Student: A tryptophan sits amid the target's binding site, among other nonpolar side chains, with charged residues nearby. The target is the lysozyme inhibitor LprI N-terminal domain-containing protein from Microbulbifer thermotolerans.

Its sequence is: MKKILLFLSVMSANSACAFNIDEIDKECSKGLIDEMLSCYQSYNDELDELIKEKIEDAKVNYENPKLAIDTQPLWESYINKWCSGRNRLSGGWGQLVYYNCIVDHKIMRLEQLNKYYCTDNGCGKKI

The starting 63-residue minibinder is: MESEALKEAIKWLRLIFKNNDDPTDKAFDLLQEMVSEGDFTPEEKEVLQEAYEEFKKEHRDSQ

This is the structural model for those sequences.
Amino acid sequence: MKKILLFLSVMSANSACAFNIDEIDKECSKGLIDEMLSCYQSYNDELDELIKEKIEDAKVNYENPKLAIDTQPLWESYINKWCSGRNRLSGGWGQLVYYNCIVDHKIMRLEQLNKYYCTDNGCGKKI
Amino acid sequence: MESEALKEAIKWLRLIFKNNDDPTDKAFDLLQEMVSEGDFTPEEKEVLQEAYEEFKKEHRDSQ
């Protein structure tokens, strides 16, 4: 029962939550400024969870998890400084530009981790 | 001579006009933030004002 629910949840998330920044921008540019911000923050939270889960997967199932573990805090520091430093706006619009930048970078990080810790034979999986 | 920040600001104005049924007031609010509070040069502010007017015209003509 629990394994079936986890499998359906993962498949549903993968199918329904494929991440394309252009599609996210289309969705999150509608409505009031607060609704737009909540939309980007929701994607940010989801991406944080997926990145965390992938690093845990690397710890358990891959030969070189230290690469992800050691680079993650450096990468987080980088994107926070980059997305803040390039931002020319303030207030609610400034927060939107910041979170848009953060979400875009988190999509790229998740793709990077998925590419390195891939599911094919020869990807450095244990076993 | 468009900077990456200017291109991104124009993209935001475009997104507002493309994805909202009644975009004009929201896009104007963004334009005013850019012009009044944003870290843009006078030349960049003029480009942003022109982009707003262009997108507003395109939206009006598509209605």

How should I read the trials?

Tutor: All structures and binding effects here are predictions from a model, not experimental findings. Each trial is compared with the reference, meaning the best design so far.

Student: What does Trp12→Phe do in the binder's first helix?

Tutor: Predicted binding is weaker. The tryptophan lies against target Tyr40, Leu96, Val97 and Asn100. Phenylalanine picks up target Met36 and Trp93 but loses Val97, so the smaller ring may fit this patch less well in the starting pose.

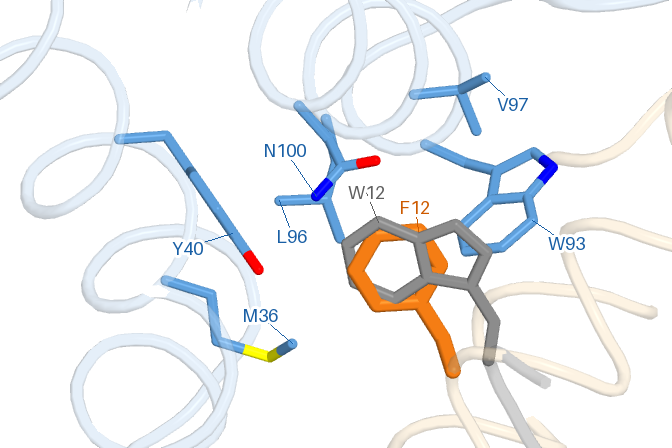
Binder Trp12→Phe beside target Met36, Tyr40, Trp93, Leu96, Val97 and Asn100, with the old side chain gray, the new one orange and target residues blue. Only one of the repeated predictions is pictured each time, with dashes for its possible hydrogen bonds; the text counts only contacts that most of the models share.

Student: And Leu15→Phe, a turn farther along?

Tutor: It makes predicted binding much weaker. Either side chain touches target Asp25, but elsewhere binder Trp12 leaves target Val97, and binder Asp29 loses its hydrogen bond to target Trp93. The bulkier ring probably disturbs the wider fit.

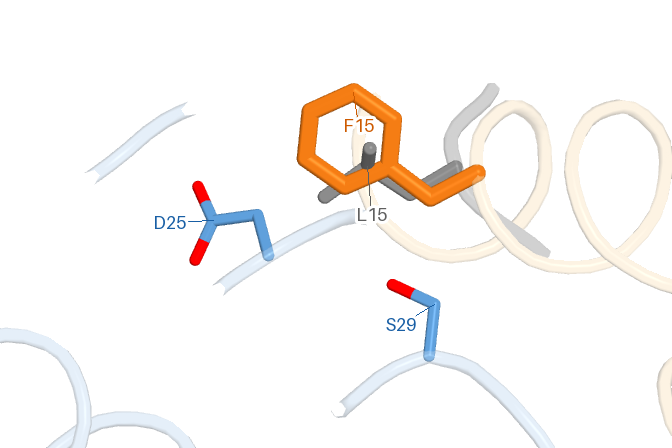
Binder Leu15→Phe with target Asp25 and Ser29.

Student: What about Ser3→Thr + Phe40→Arg, both in loops?

Tutor: Predicted binding is much weaker. Binder position 3 hardly engages the target either way. Phe40 rests against target Arg88, and replacing it with arginine brings two positive charges together, while binder Asp39 loses its backbone hydrogen bond to Arg88. Repulsion is a likely cause, though neither swap is tested alone.

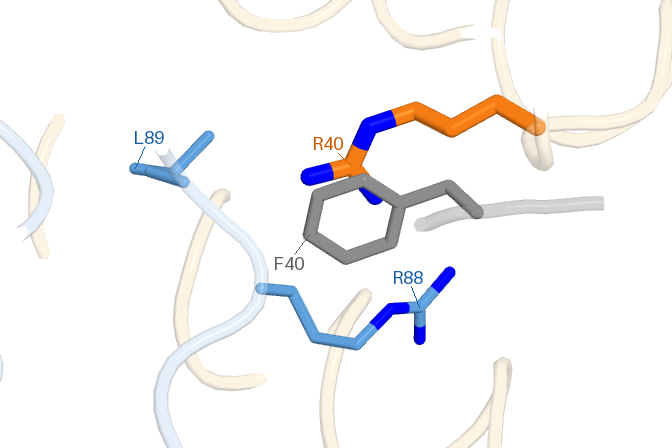
Binder Phe40→Arg with target Arg88 and Leu89.

Student: How does Leu30→Ile fare in the second helix?

Tutor: The result is weaker predicted binding. Leucine contacts target Trp93, and isoleucine keeps that and adds Leu89, so those contacts don't explain the decline. Branching close to the backbone may suit the helix less well.

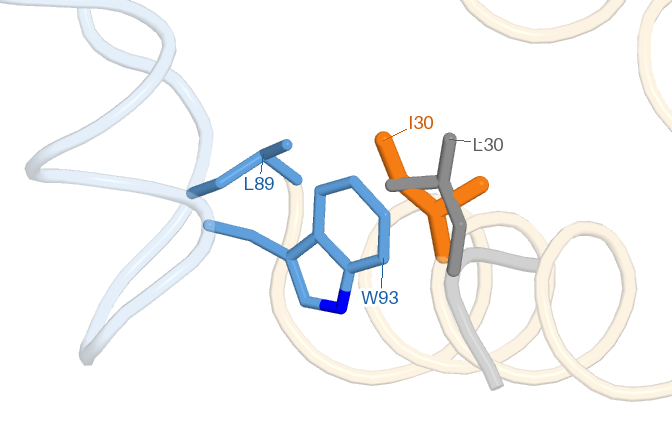
Binder Leu30→Ile with target Leu89 and Trp93.

Student: And Leu30→Trp at the same position?

Tutor: Predicted binding is weaker here too. The large ring reaches target Leu89 and Val97 as well as Trp93, but binder Asp39 loses its hold on target Arg88. Making room for the ring may cost more than it returns.

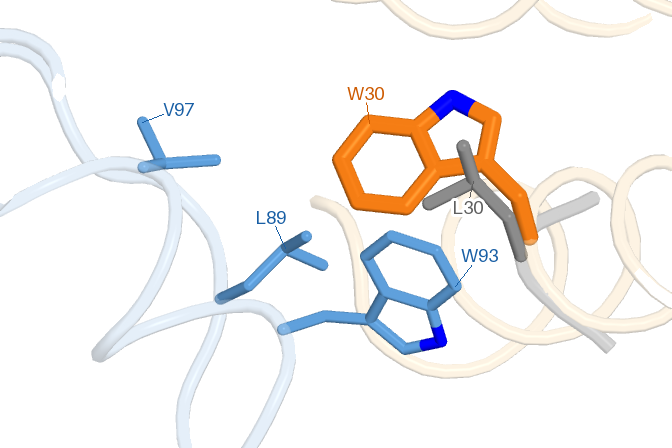
Binder Leu30→Trp with target Leu89, Trp93 and Val97.

Student: What happens with Phe40→Asp?

Tutor: Predicted binding becomes much weaker. Aspartate forms no salt bridge with target Arg88, the ring's former partner, and only grazes target Ser90 through Trp93. Binder Asp39 again loses its backbone hydrogen bond. Designs with either charge here fare poorly, which suggests that the ring's packing supports this loop.

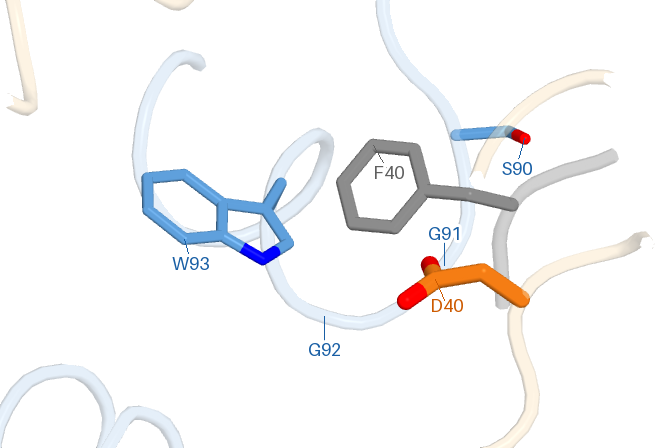
Binder Phe40→Asp with target Ser90, Gly91, Gly92 and Trp93, the old binder laid onto the new pose.

Student: What comes of Ala5→Asn + Glu33→His, in the first and second helices?

Tutor: Predicted binding is stronger, and this becomes the reference. Binder position 5 trades contact with target Arg88 for a hydrogen bond to Asn87, which an amide can make and a methyl cannot, plus contact with Leu89. Binder position 33 leaves target Ser90 and Trp93 for target Ile33. The pose shifts, bringing binder Ala9 against target Trp93 and costing binder Lys26 its hydrogen bonds to the target backbone. This trial can't divide the credit between the swaps.

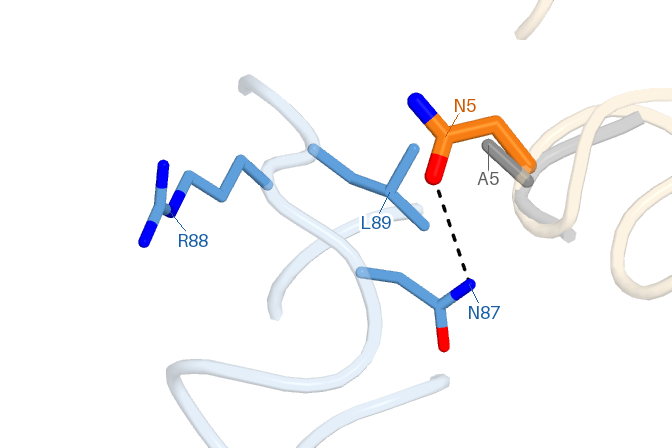
Binder Ala5→Asn with target Asn87, Arg88 and Leu89, the old binder laid onto the new pose.

Student: And Glu8→Leu in the first helix?

Tutor: It gives stronger predicted binding, so Leu8 joins Asn5 and His33 in the reference. Glutamate's salt bridge to target Arg86 and contact with Val97 give way to leucine against Asn100. Binder Asn5 now hydrogen-bonds to target Arg86, and binder Lys11 adds a salt bridge to target Asp22. A nonpolar side chain here may let the whole helix settle better.

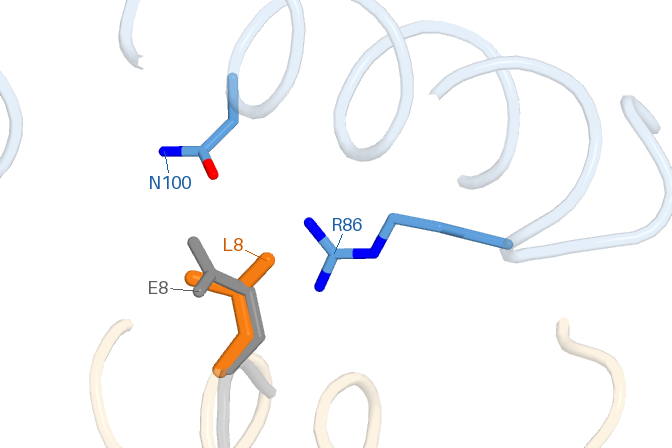
Binder Glu8→Leu with target Arg86 and Asn100, the old binder laid onto the new pose.

Student: What does Ile16→Val do, later in that helix?

Tutor: Predicted binding is about the same, so the reference stays. Isoleucine only brushes target Ser29 and Met36 in this pose. Valine sits more firmly against them despite being smaller, with no evident benefit.

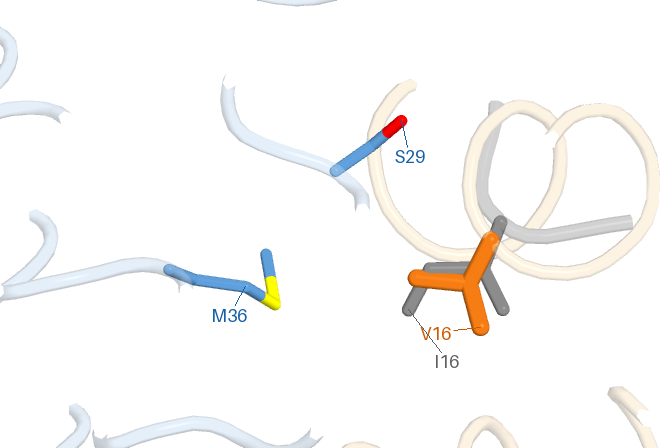
Binder Ile16→Val with target Ser29 and Met36.

Student: How about Lys11→Arg + Phe40→Met?

Tutor: Together they make predicted binding weaker. From the first helix, binder Lys11 pairs with both target Asp22 and Asp25, whereas arginine keeps only Asp25. Binder Phe40 by now leans on target Trp93, while methionine finds no lasting partner. The pose also shifts, and either loss could contribute.

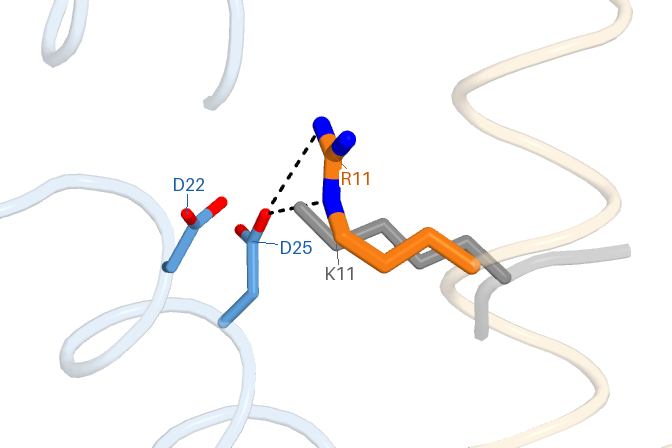
Binder Lys11→Arg with target Asp22 and Asp25.

Student: And Asp29→Asn in the second helix?

Tutor: Predicted binding is essentially unchanged, and Asp29 stays. These similarly shaped side chains both lie against target Leu32, so the charge seems to matter little.

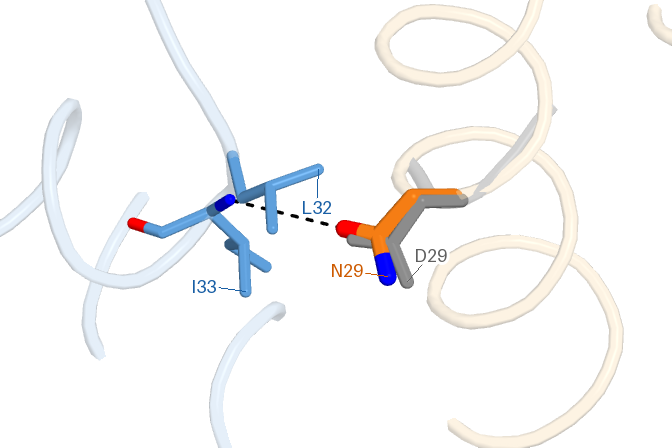
Binder Asp29→Asn with target Leu32 and Ile33.

Student: What about His33→Glu, restoring the starting residue?

Tutor: Predicted binding is weaker. Both residues touch target Ile33, but with glutamate, binder Leu30 leaves target Met36 and binder Glu37 loses its hydrogen bond to the backbone of target Trp93. This isolates a benefit of histidine in the current reference, perhaps through how it seats the second helix.

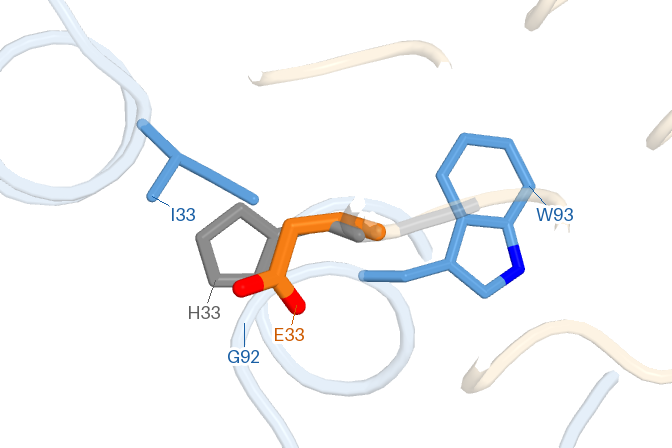
Binder His33→Glu with target Ile33, Gly92 and Trp93.

Student: What does Trp12→Phe do on this reference?

Tutor: This time predicted binding hardly changes, and Trp12 stays. Phenylalanine keeps target Met36, Tyr40, Trp93 and Leu96, while giving up Val97, Asn100 and a hydrogen bond to Tyr40. New contacts, such as binder Leu30 against target Trp93, may compensate. A swap's cost can depend on the surrounding design.

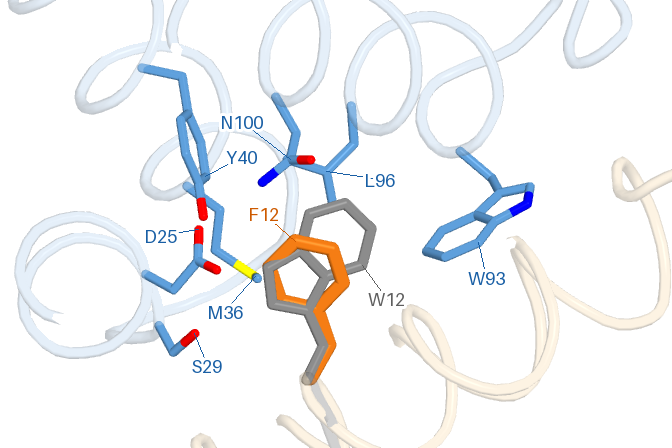
Binder Trp12→Phe with target Asp25, Ser29, Met36, Tyr40, Trp93, Leu96 and Asn100.

Student: And Ile16→Ala + Phe40→Met?

Tutor: Much weaker predicted binding follows. Alanine still skims target Ser29 but no longer Met36, and methionine here keeps phenylalanine's contact with target Trp93. Such small differences don't explain so large a drop, and neither swap can be singled out.

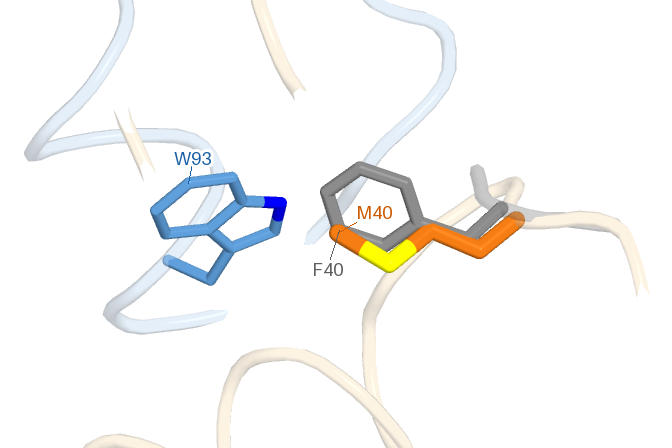
Binder Phe40→Met with target Trp93.

Student: How does Trp12→Phe + Met34→Ile turn out?

Tutor: Predicted binding stays about level, so neither is kept. Phenylalanine again holds most of tryptophan's patch without the hydrogen bond to target Tyr40. In the binder's second helix, isoleucine meets target Trp93 as methionine does, suggesting that either nonpolar side chain serves.

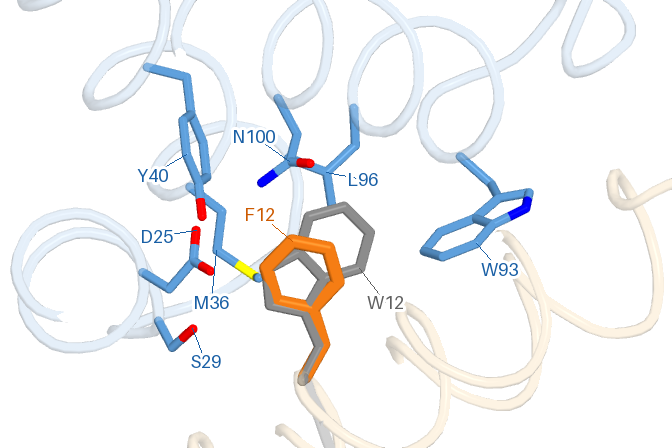
Binder Trp12→Phe with target Asp25, Ser29, Met36, Tyr40, Trp93, Leu96 and Asn100.

Student: What about Asn5→Gln?

Tutor: There is no real change in predicted binding, and Asn5 remains. Asparagine hydrogen-bonds to target Arg86, including its backbone. The longer glutamine bonds to target Asn87 instead and touches Trp93, apparently an even trade.

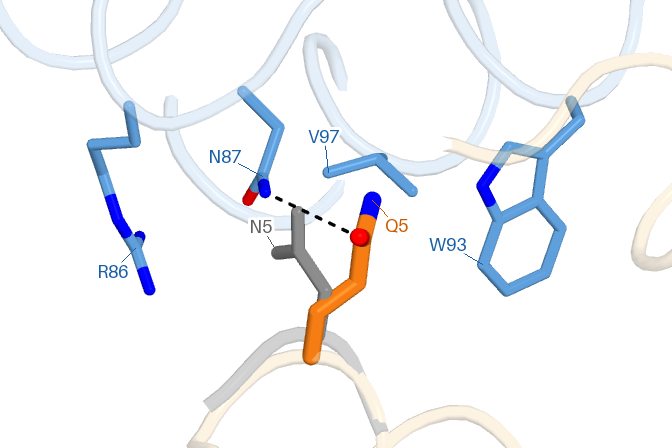
Binder Asn5→Gln with target Arg86, Asn87, Trp93 and Val97.

Student: And Leu15→Ser + Asp29→Leu?

Tutor: Predicted binding is weaker. Binder Leu15 spans target Asp25, Lys26 and Ser29, whereas the small serine only just reaches Ser29. Leucine at binder position 29 also makes less contact with target Leu32 than aspartate does. Looser packing at either place could be responsible.

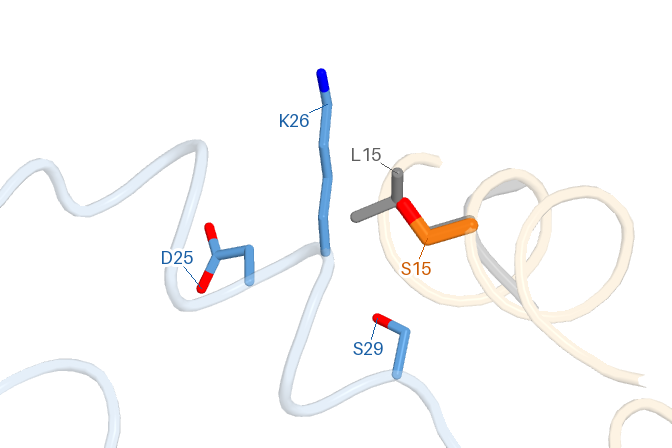
Binder Leu15→Ser with target Asp25, Lys26 and Ser29.

Student: What does Trp12→Val do?

Tutor: It leaves predicted binding much weaker. Tryptophan reaches target Met36, Tyr40, Trp93, Leu96, Val97 and Asn100. With valine the binder can't be placed reliably, so its contacts are uncertain. Valine is probably too small to fill a space that either aromatic ring can occupy.

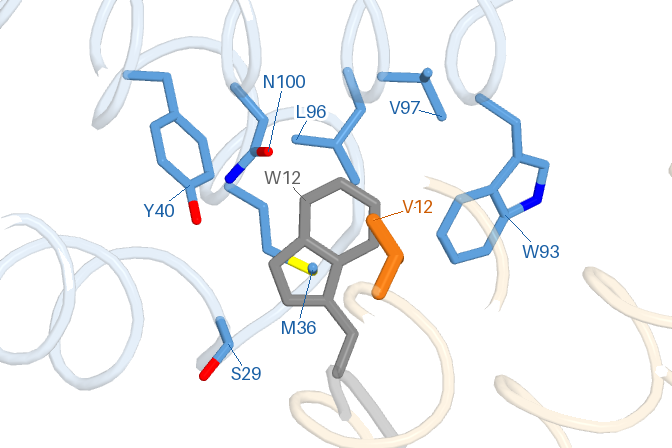
Binder Trp12→Val with target Ser29, Met36, Tyr40, Trp93, Leu96, Val97 and Asn100.

Student: Which design is best overall?

Tutor: The one carrying Ala5→Asn + Glu8→Leu + Glu33→His. Its predicted binding is much stronger than the starting design's, and its interface is modelled with confidence.

Its sequence is: MESENLKLAIKWLRLIFKNNDDPTDKAFDLLQHMVSEGDFTPEEKEVLQEAYEEFKKEHRDSQ

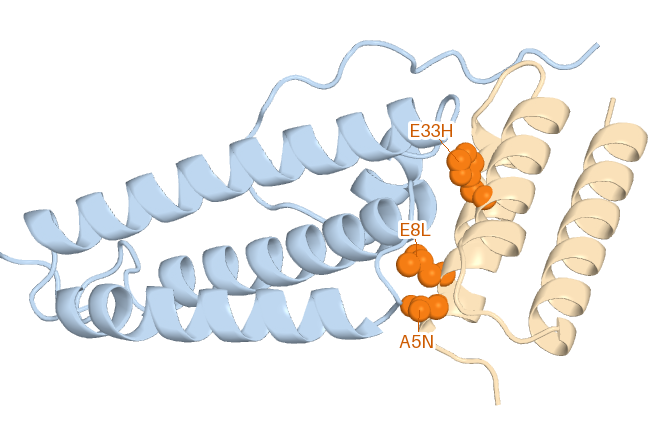
The whole final complex, target pale blue and binder pale orange, with side chains that differ from the start as orange spheres.

Student: So what does this target want from a binder?

Tutor: The predictions favor an aromatic ring at binder position 12, against target Met36, Tyr40, Trp93 and Leu96. Tryptophan serves in both backgrounds tried, and phenylalanine matches it only in the later one. Around it they favor leucines at binder positions 8, 15 and 30, histidine at 33 against target Ile33, and Phe40, which joins binder Ala9 and Met34 around target Trp93. For polar contacts, the favored design has an amide at 5 near target Arg86 and Asn87, and Lys11 pairing with target Asp22 and Asp25, though lysine's contribution isn't isolated.

Conservative swaps at binder positions 5, 16, 29 and 34 appear tolerated. The predictions disfavor valine at 12, phenylalanine at 15, isoleucine or tryptophan at 30, glutamate at 8 or 33, and aspartate at 40. With less certainty, because they come in paired swaps, they also discourage arginine or methionine at 40 and very small side chains at 15 or 16.